Mutations in a nanobody against a Liquorilactobacillus protein

The target was an FeS cluster biogenesis domain-containing protein from Liquorilactobacillus.

Target sequence: MFLKITPAVQKRLNKYLKQPALKVLLNFDDGVGLYSRVQATCSLEVNFNLIIVNSSADLTDFDSQVNTSMGSFLIKGYSKEFLDEKNRLFLTKFGSLCLTGDRTGLIANNLPIIDLSQTTEKPKIGLEPIDEIAN

Starting nanobody, numbered sequentially along the chain: DVQLVESGGGLVQAGGSLRLSCAASGFTFSRYNMYWGRQAPGKGREWVSLINWNGRYTAYAKSVKGRFTISRDNAKNTLYLQMNNLKPEDTALYYCARPRPRRGGLLLWGQGTQVTVSS

Predicted complex (target, then binder):
């Protein structure tokens, strides 16, 4: 499985990836974990975004990696089900970030880049779990 | 063919309990995070609860936290919602859902099971 990052997207990400302590998360925002912003709303939509985190981040849910043309991005391992063997991250002519797969075509449109590189606190999640799993 | 079939709904007095089931078929149930949602009359669909694929992470909407418990049995391909201390505002059509591969963030929903809580 590979993610090709086009030169235009590389330019947008380079300022983060020049800093060795920062990591990029290819985040399937599905309500699971500390970095999910899905809220109990009228419309539950799950989709990919990019999150930039520092070394203080809790990466428990990001148990896998995807090789990219800019090194490895961290991913929720189960979310690989929604990717192809060959994937591409590019900018449209309007500056929107798009993720495509070689068999699927459009996987996600208008992906946000969420910069948490300066965050030292755990993010406030919109969900309140009753049980944190202790396994 | 992928199917999600909810059951266990019905009419119950306020303060009562119900257990909903969602029978899954046509896919590898143990690979998918699962969701419960509900839709009250005249309102949009709202998220109720989620459970991750291995059952290690659960989360709840504020309105149901402490009263509802989501669980799953991967050997039986079944998702559950235990609903305790039911209130009239819990009256809704309840749906289970899973993520839909290659559909850009859409969920696949079941047909729903009606829960009616009388005062």
């Amino acid at each position: 499985m590979f993610l090709k990052i086009t030169p235009a997207v590389q330019k947008r990400l380079n300022k983060y990836l020049k800093q060795p302590a920062l990591k990029v998360l290819l985040n399937f925002d599905d309500g699971v974990g500390l970095y999910s912003r899905v809220q109990a709303t009228c419309s539950l939509e799950v989709n990919f975004n990019l999150i930039i985190v520092n070394s203080s981040a809790d990466l428990t849910d990001f148990d896998s990696q995807v090789n990219t043309s800019m090194g490895s991005f961290l991913i929720k391992g189960y979310s690989k089900e929604f990717l192809d063997e060959k994937n591409r991250l590019f900018l449209t002519k309007f500056g929107s970030l798009c993720l495509t797969g070689d068999r699927t075509g459009l996987i996600a449109n208008n992906l946000p880049i969420i910069d948490l590189s300066q965050t030292t606190e755990k993010p406030k999640i919109g969900l309140e779990p009753i049980d944190e799993i202790a396994n | 063919d992928v199917q999600l079939v909810e059951s266990g709904g019905g009419l119950v007095q306020a303060g009562g309990s119900l257990r909903l089931s969602c029978a899954a078929s046509g896919f590898t149930f143990s690979r998918y995070n699962m969701y419960w949602g509900r839709q009250a009359p005249g309102k949009g669909r709202e998220w109720v609860s989620l459970i991750n694929w291995n059952g290690r992470y659960t989360a709840y909407a504020k309105s149901v936290k402490g009263r509802f418990t989501i669980s799953r049995d991967n050997a039986k391909n079944t998702l559950y919602l235990q609903m305790n201390n039911l209130k009239p505002e819990d009256t809704a059509l309840y749906y289970c859902a899973r993520p839909r591969p290659r559909r850009g963030g859409l969920l696949l929903w079941g047909q729903g099971t009606q829960v009616t809580v009388s005062s």

None of these binders was made or assayed, so all structures and outcomes are computed predictions.

1. The W53P mutant was predicted to come out behind the starting design if tested. Trp53, in CDR2, had rested against Tyr78 on a target helix, and with proline there the binder could not be placed reliably. Losing that aromatic contact may have been too costly in this background. The starting design remained the current lead.

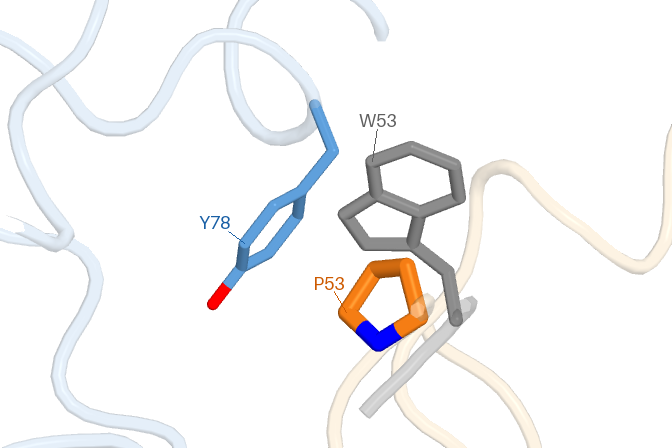
W53P beside target Tyr78, with the old side chain in gray, the new one in orange and the target in blue. Here and below, any dashes link polar atoms that lie close in one sampled model; the text follows the consensus of the predictions, so the two can differ.

2. Predicted affinity for the L50T+G55Q mutant went down. In CDR2, Leu50 had covered target Gly31, while Gly55 had no stable partner. No dependable binding arrangement emerged, so the contacts could not show whether the shorter, polar threonine or the loss of a flexible glycine was responsible. Neither mutation was kept.

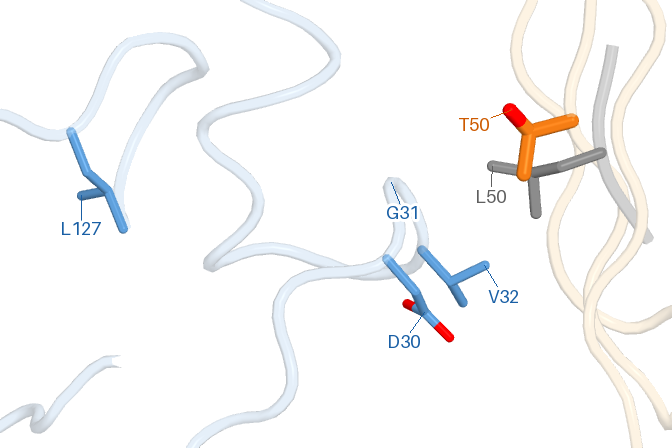
L50T with target Asp30, Gly31, Val32 and Leu127.

3. In the model, N33T+L50G+R102K appeared to leave the nanobody better at binding. In CDR1, Asn33 had hydrogen-bonded to target Asp30 and Tyr78. Thr33 kept the Asp30 bond and nestled against that residue and Val32, plausibly because its hydroxyl and methyl groups suited this partly polar, partly hydrophobic loop. Binder Gly50 gave up the contact with target Gly31, and Lys102 in CDR3 lost arginine's salt bridge to target Asp84. As the binder shifted, its Tyr32, Asn52 and Arg56 engaged target Tyr78, Asp61 and Asp58, respectively, while its Arg31 and Trp53 released target Glu81 and Tyr78. No mutation could be credited alone, and all three entered the current lead.

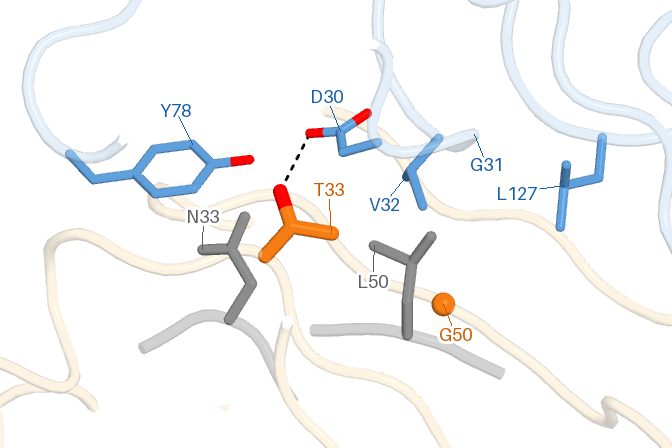
N33T and L50G with target Asp30, Gly31, Val32 and Tyr78.

4. The Y32R+N52Q mutant was expected to trail the current lead. Tyr32, in CDR1, had lain against target Tyr78, Glu81 and Phe82 and hydrogen-bonded to Glu81, whereas Arg32 offered only a salt bridge to Glu81. In CDR2, Gln52 preserved the hydrogen bond to target Asp61, making the lost aromatic packing the likelier cause. Both mutations were dropped.

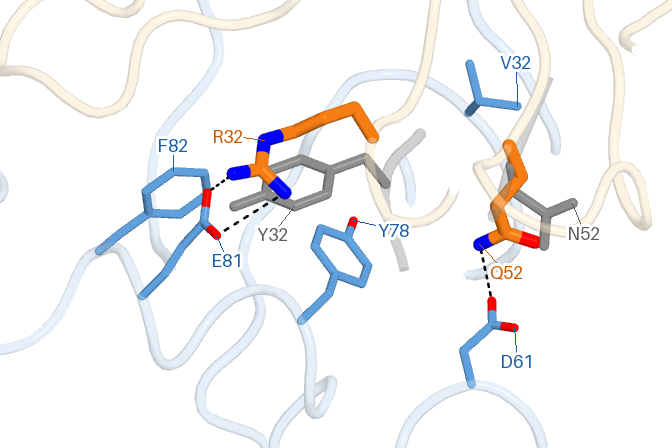
Y32R and N52Q with target Asp61, Tyr78, Glu81 and Phe82.

5. Computed affinity for the W53P+K102R mutant rose. Binder Trp53 had by now only grazed target Asp61, and Pro53 restored contact with target Tyr78. Binder Arg102 lay against target Thr104, which lysine had scarcely reached. The binder also regained the salt bridge from Arg31 to target Glu81, covered target Leu44 with Trp109 instead of Tyr35, and lost the contacts from Tyr32 to target Tyr78 and from Asn52 to target Asp61. The contrast with mutant 1 suggested that proline's effect depended on the surrounding sequence and pose. This mutant became the current lead.

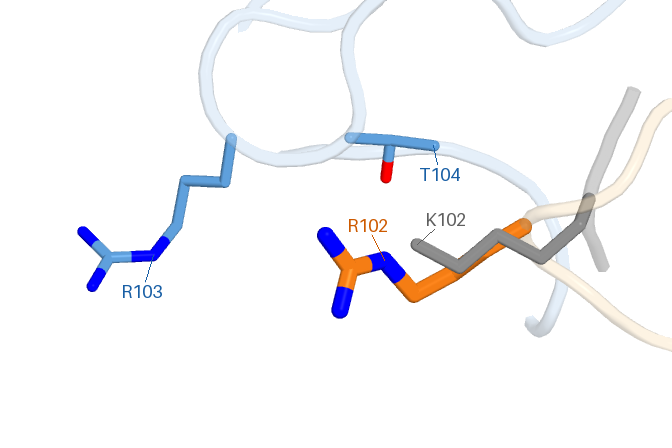
K102R with target Arg103 and Thr104.

6. As modelled, Y32W+Y57V left the nanobody far worse at binding. Binder Trp32 still touched target Phe82 but lost tyrosine's hydrogen bond and packing with target Glu81. In CDR2, Tyr57 had spread across target Val32, Gly33, Leu34, Asp61 and Ile125, of which the smaller valine reached only Val32. The shifted pose added hydrogen bonds from binder Thr33 and Arg102 to target Tyr78 and Thr104, apparently too little compensation for one or both tyrosines. The current lead was retained.

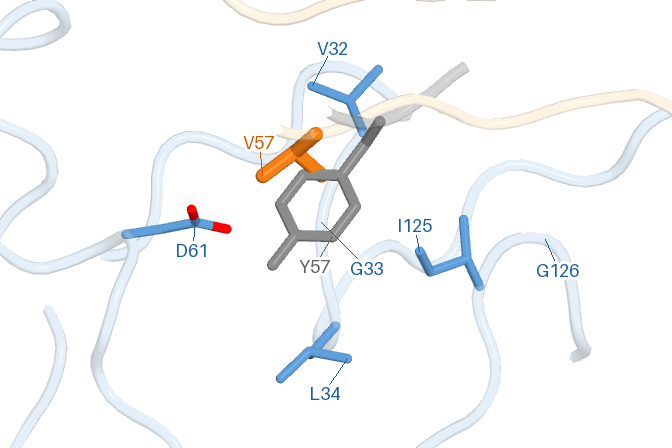
Y57V with target Val32, Gly33, Leu34, Asp61 and Ile125.

7. The T33R mutant was predicted to fall far behind the current lead. Binder Thr33 had fitted against target Asp30 and Val32, hydrogen-bonding to the aspartate. Although arginine might seem a natural partner for that acid, no reliable complex was obtained. The long side chain probably lacked room there, and threonine stayed.

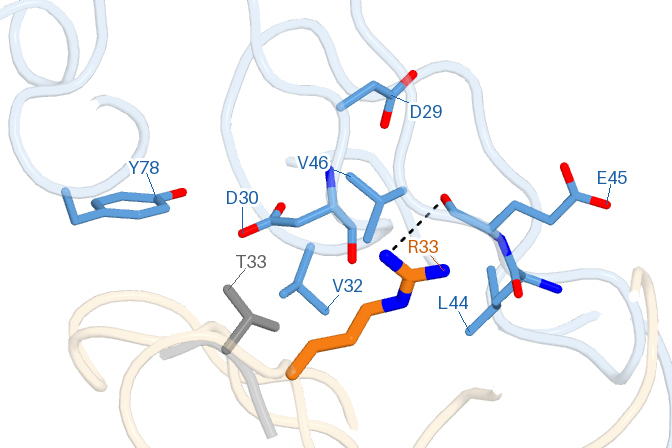
T33R with target residues including Asp30, Val32, Val46 and Tyr78.

8. Predicted affinity for the T58I+G105M mutant stayed about the same. In CDR2, Thr58 had only skimmed the target, whereas Ile58 met target Ile130. In CDR3, Met105 leaned on target Val46 but lost the backbone hydrogen bond that glycine had made to it. The binder moved, bringing its Tyr35 onto target Leu44 in place of its Trp109, and its Trp47 onto target Leu127. The hydrophobic gains may simply have balanced the losses, and neither mutation was carried forward.

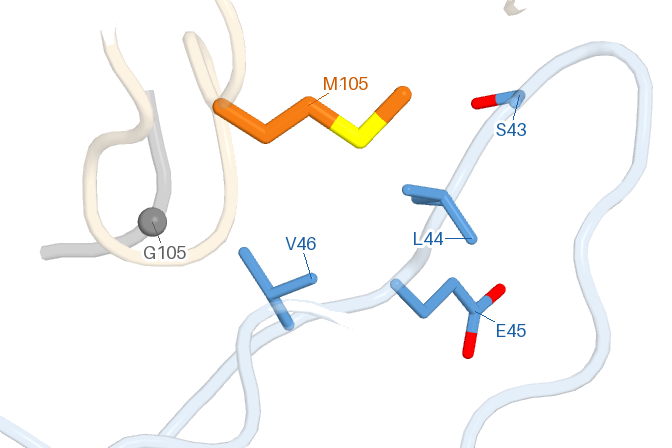
G105M with target Ser43, Leu44, Glu45 and Val46, the old binder overlaid on the new pose.

9. In the model, R31K+R56F+G104W appeared to weaken binding. In CDR1, Lys31 preserved the salt bridge to target Glu81, while in CDR2, Phe56 lost arginine's faint contacts with target Thr60 and Leu127. In CDR3, Trp104 reached much further than glycine, contacting target Phe28, Val46, Asn47, Phe48, Ile107 and Ala108. The contacts therefore did not readily explain the decline. The current lead was unchanged.

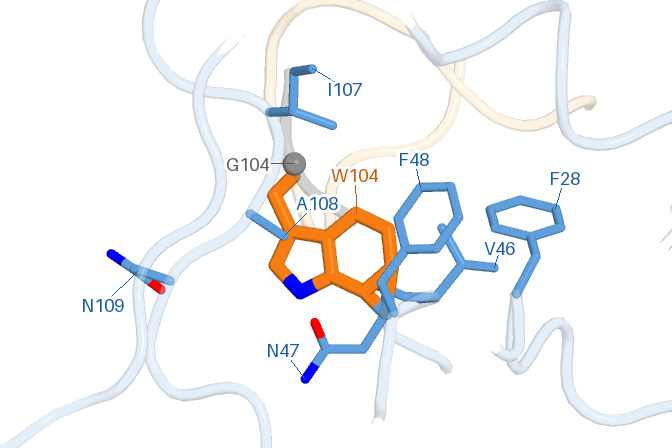
G104W with target Phe28, Val46, Asn47, Phe48, Ile107 and Ala108.

10. The P53F+P99A+G105L mutant was expected to rank below the current lead. Binder Phe53 still met target Tyr78. In CDR3, however, Pro99 had sat against target Phe28 and Phe82, while alanine only brushed target Val46 and Phe82. Binder Leu105 lost the backbone bond to target Val46 and found no steady replacement. The pose changed, breaking the salt bridge from binder Arg31 to target Glu81. A looser CDR3 was a plausible cause, and the mutations were discarded.

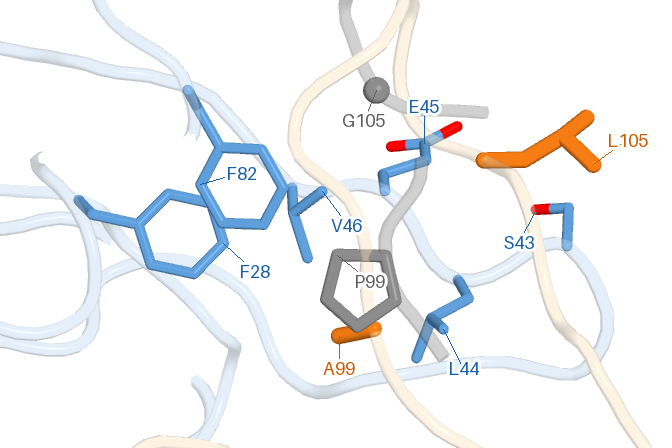
P99A and G105L with target Phe28, Leu44, Val46 and Phe82.

11. Computed affinity for the P53D mutant fell. Binder Pro53 had pressed against target Tyr78, which aspartate hardly touched. Proline's nonpolar ring probably suited that aromatic surface better than a charged group that prefers water, and it may also have steadied CDR2. Proline was kept.

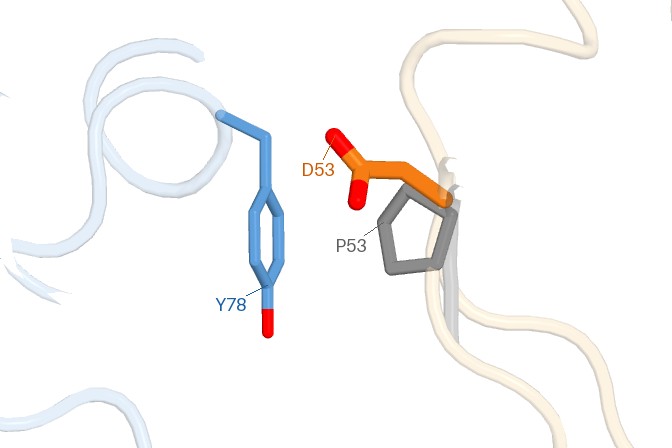
P53D beside target Tyr78.

12. As modelled, G50L improved binding. Binder Gly50 had only grazed target Val32, and the restored leucine again covered target Gly31. With the accompanying shift, binder Asn52 met target Val32, and binder Tyr57 traded contact with target Leu34 for hydrogen bonds to target Gln39 and the Gly33 backbone. Leucine likely filled the space left where two glycines had faced each other, suggesting that mutant 3 had advanced despite L50G. This mutant became the current lead.

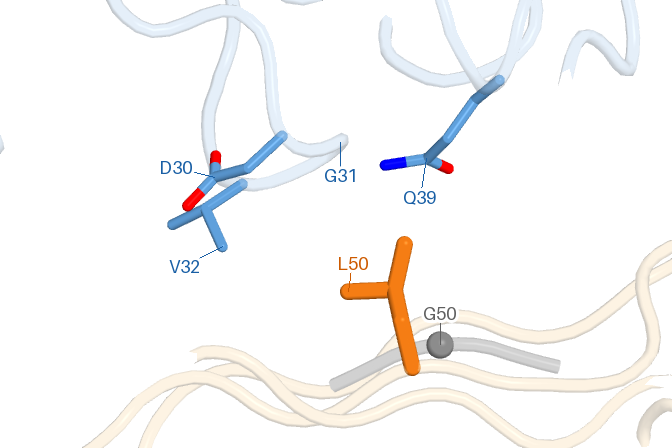
G50L with target Asp30, Gly31, Val32 and Gln39.

13. The P53A+L107Y mutant was predicted to come out far behind the current lead. Binder Ala53 lost proline's contact with target Tyr78, while Tyr107 in CDR3 touched target Leu44 and Val46, as leucine had. The binder also lost Arg31's salt bridge to target Glu81, Thr33's packing against target Asp30 and Tyr57's hydrogen bond to target Gly33. Either a more flexible CDR2 or the bulkier tyrosine could have unsettled the interface. Neither mutation was kept.

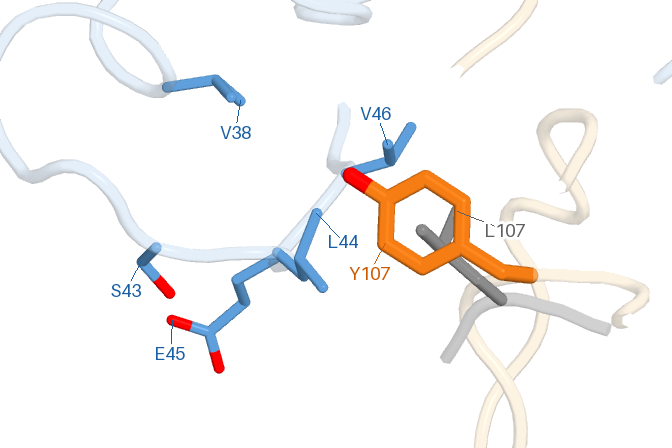
L107Y with target Val38, Ser43, Leu44, Glu45 and Val46.

14. Predicted affinity for T33R, now in the binder carrying Leu50, dropped sharply. Threonine's close, hydrogen-bonded fit against target Asp30 again gave way to a complex that could not be modelled with confidence. Agreement with mutant 7 supported the inference that this position had little room, and the current lead stood.

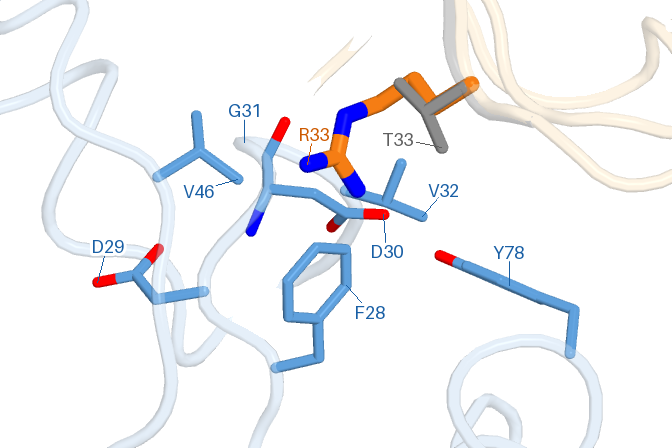
T33R with target Phe28, Asp30, Val32 and Tyr78, the mutant overlaid on the earlier design's pose.

15. In the model, R31L+P101V appeared to make the nanobody a poorer binder. Uncharged Leu31 could not form arginine's salt bridge and only brushed target Tyr78 and Glu81. In CDR3, Val101 maintained proline's contact with target Phe82. The binder shifted, losing Tyr35's packing against target Asp30 and Tyr57's hydrogen bond to target Gln39. The missing charge pair may have contributed, although R31L was not examined alone. Both mutations were dropped.

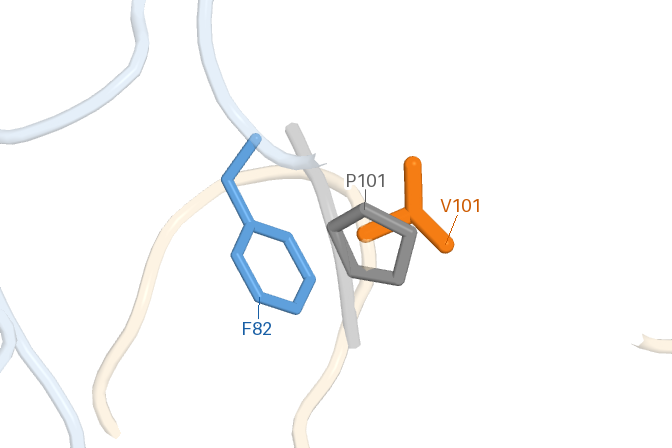
P101V beside target Phe82.

The best design overall was mutant 12, which differed from the start only by N33T+W53P. It was predicted to bind far better, with a confidently modelled interface.

Final nanobody: DVQLVESGGGLVQAGGSLRLSCAASGFTFSRYTMYWGRQAPGKGREWVSLINPNGRYTAYAKSVKGRFTISRDNAKNTLYLQMNNLKPEDTALYYCARPRPRRGGLLLWGQGTQVTVSS

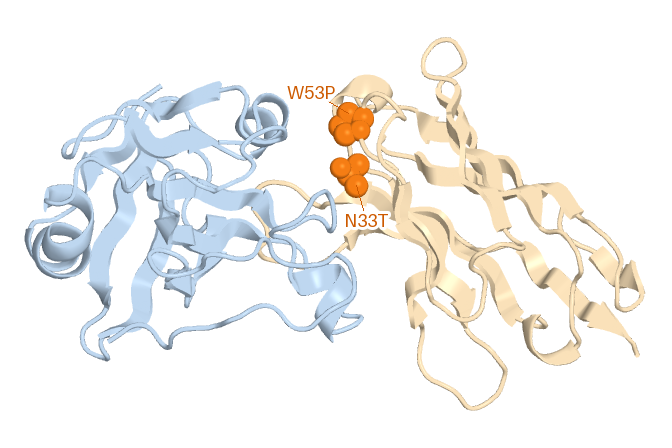
The final complex, with the target in pale blue, the binder in pale orange and the side chains from N33T+W53P as orange spheres.

The predictions favored a close fit to the target loop from Asp30 to Gly33. The binder supplied a small hydrogen-bonding threonine at position 33, a space-filling leucine at 50, and tyrosines at 35 and 57 that bonded to the loop's backbone. Against the target's helical Tyr78, Glu81 and Phe82, the favored binder placed a positive charge at 31, tyrosine at 32 and compact prolines at 53, 99 and 101, although Pro53 was favored only in designs that also carried Thr33. At target Leu44 and Val46, it used an aliphatic Leu107 and a backbone hydrogen bond from Gly105.

Single mutations argued most clearly against arginine at binder position 33, glycine at 50 and aspartate at 53. Combined mutations suggested, less directly, that designs should avoid removing the charge at 31, replacing the tyrosines at 32 and 57, or adding bulk to CDR3 merely to gain contact.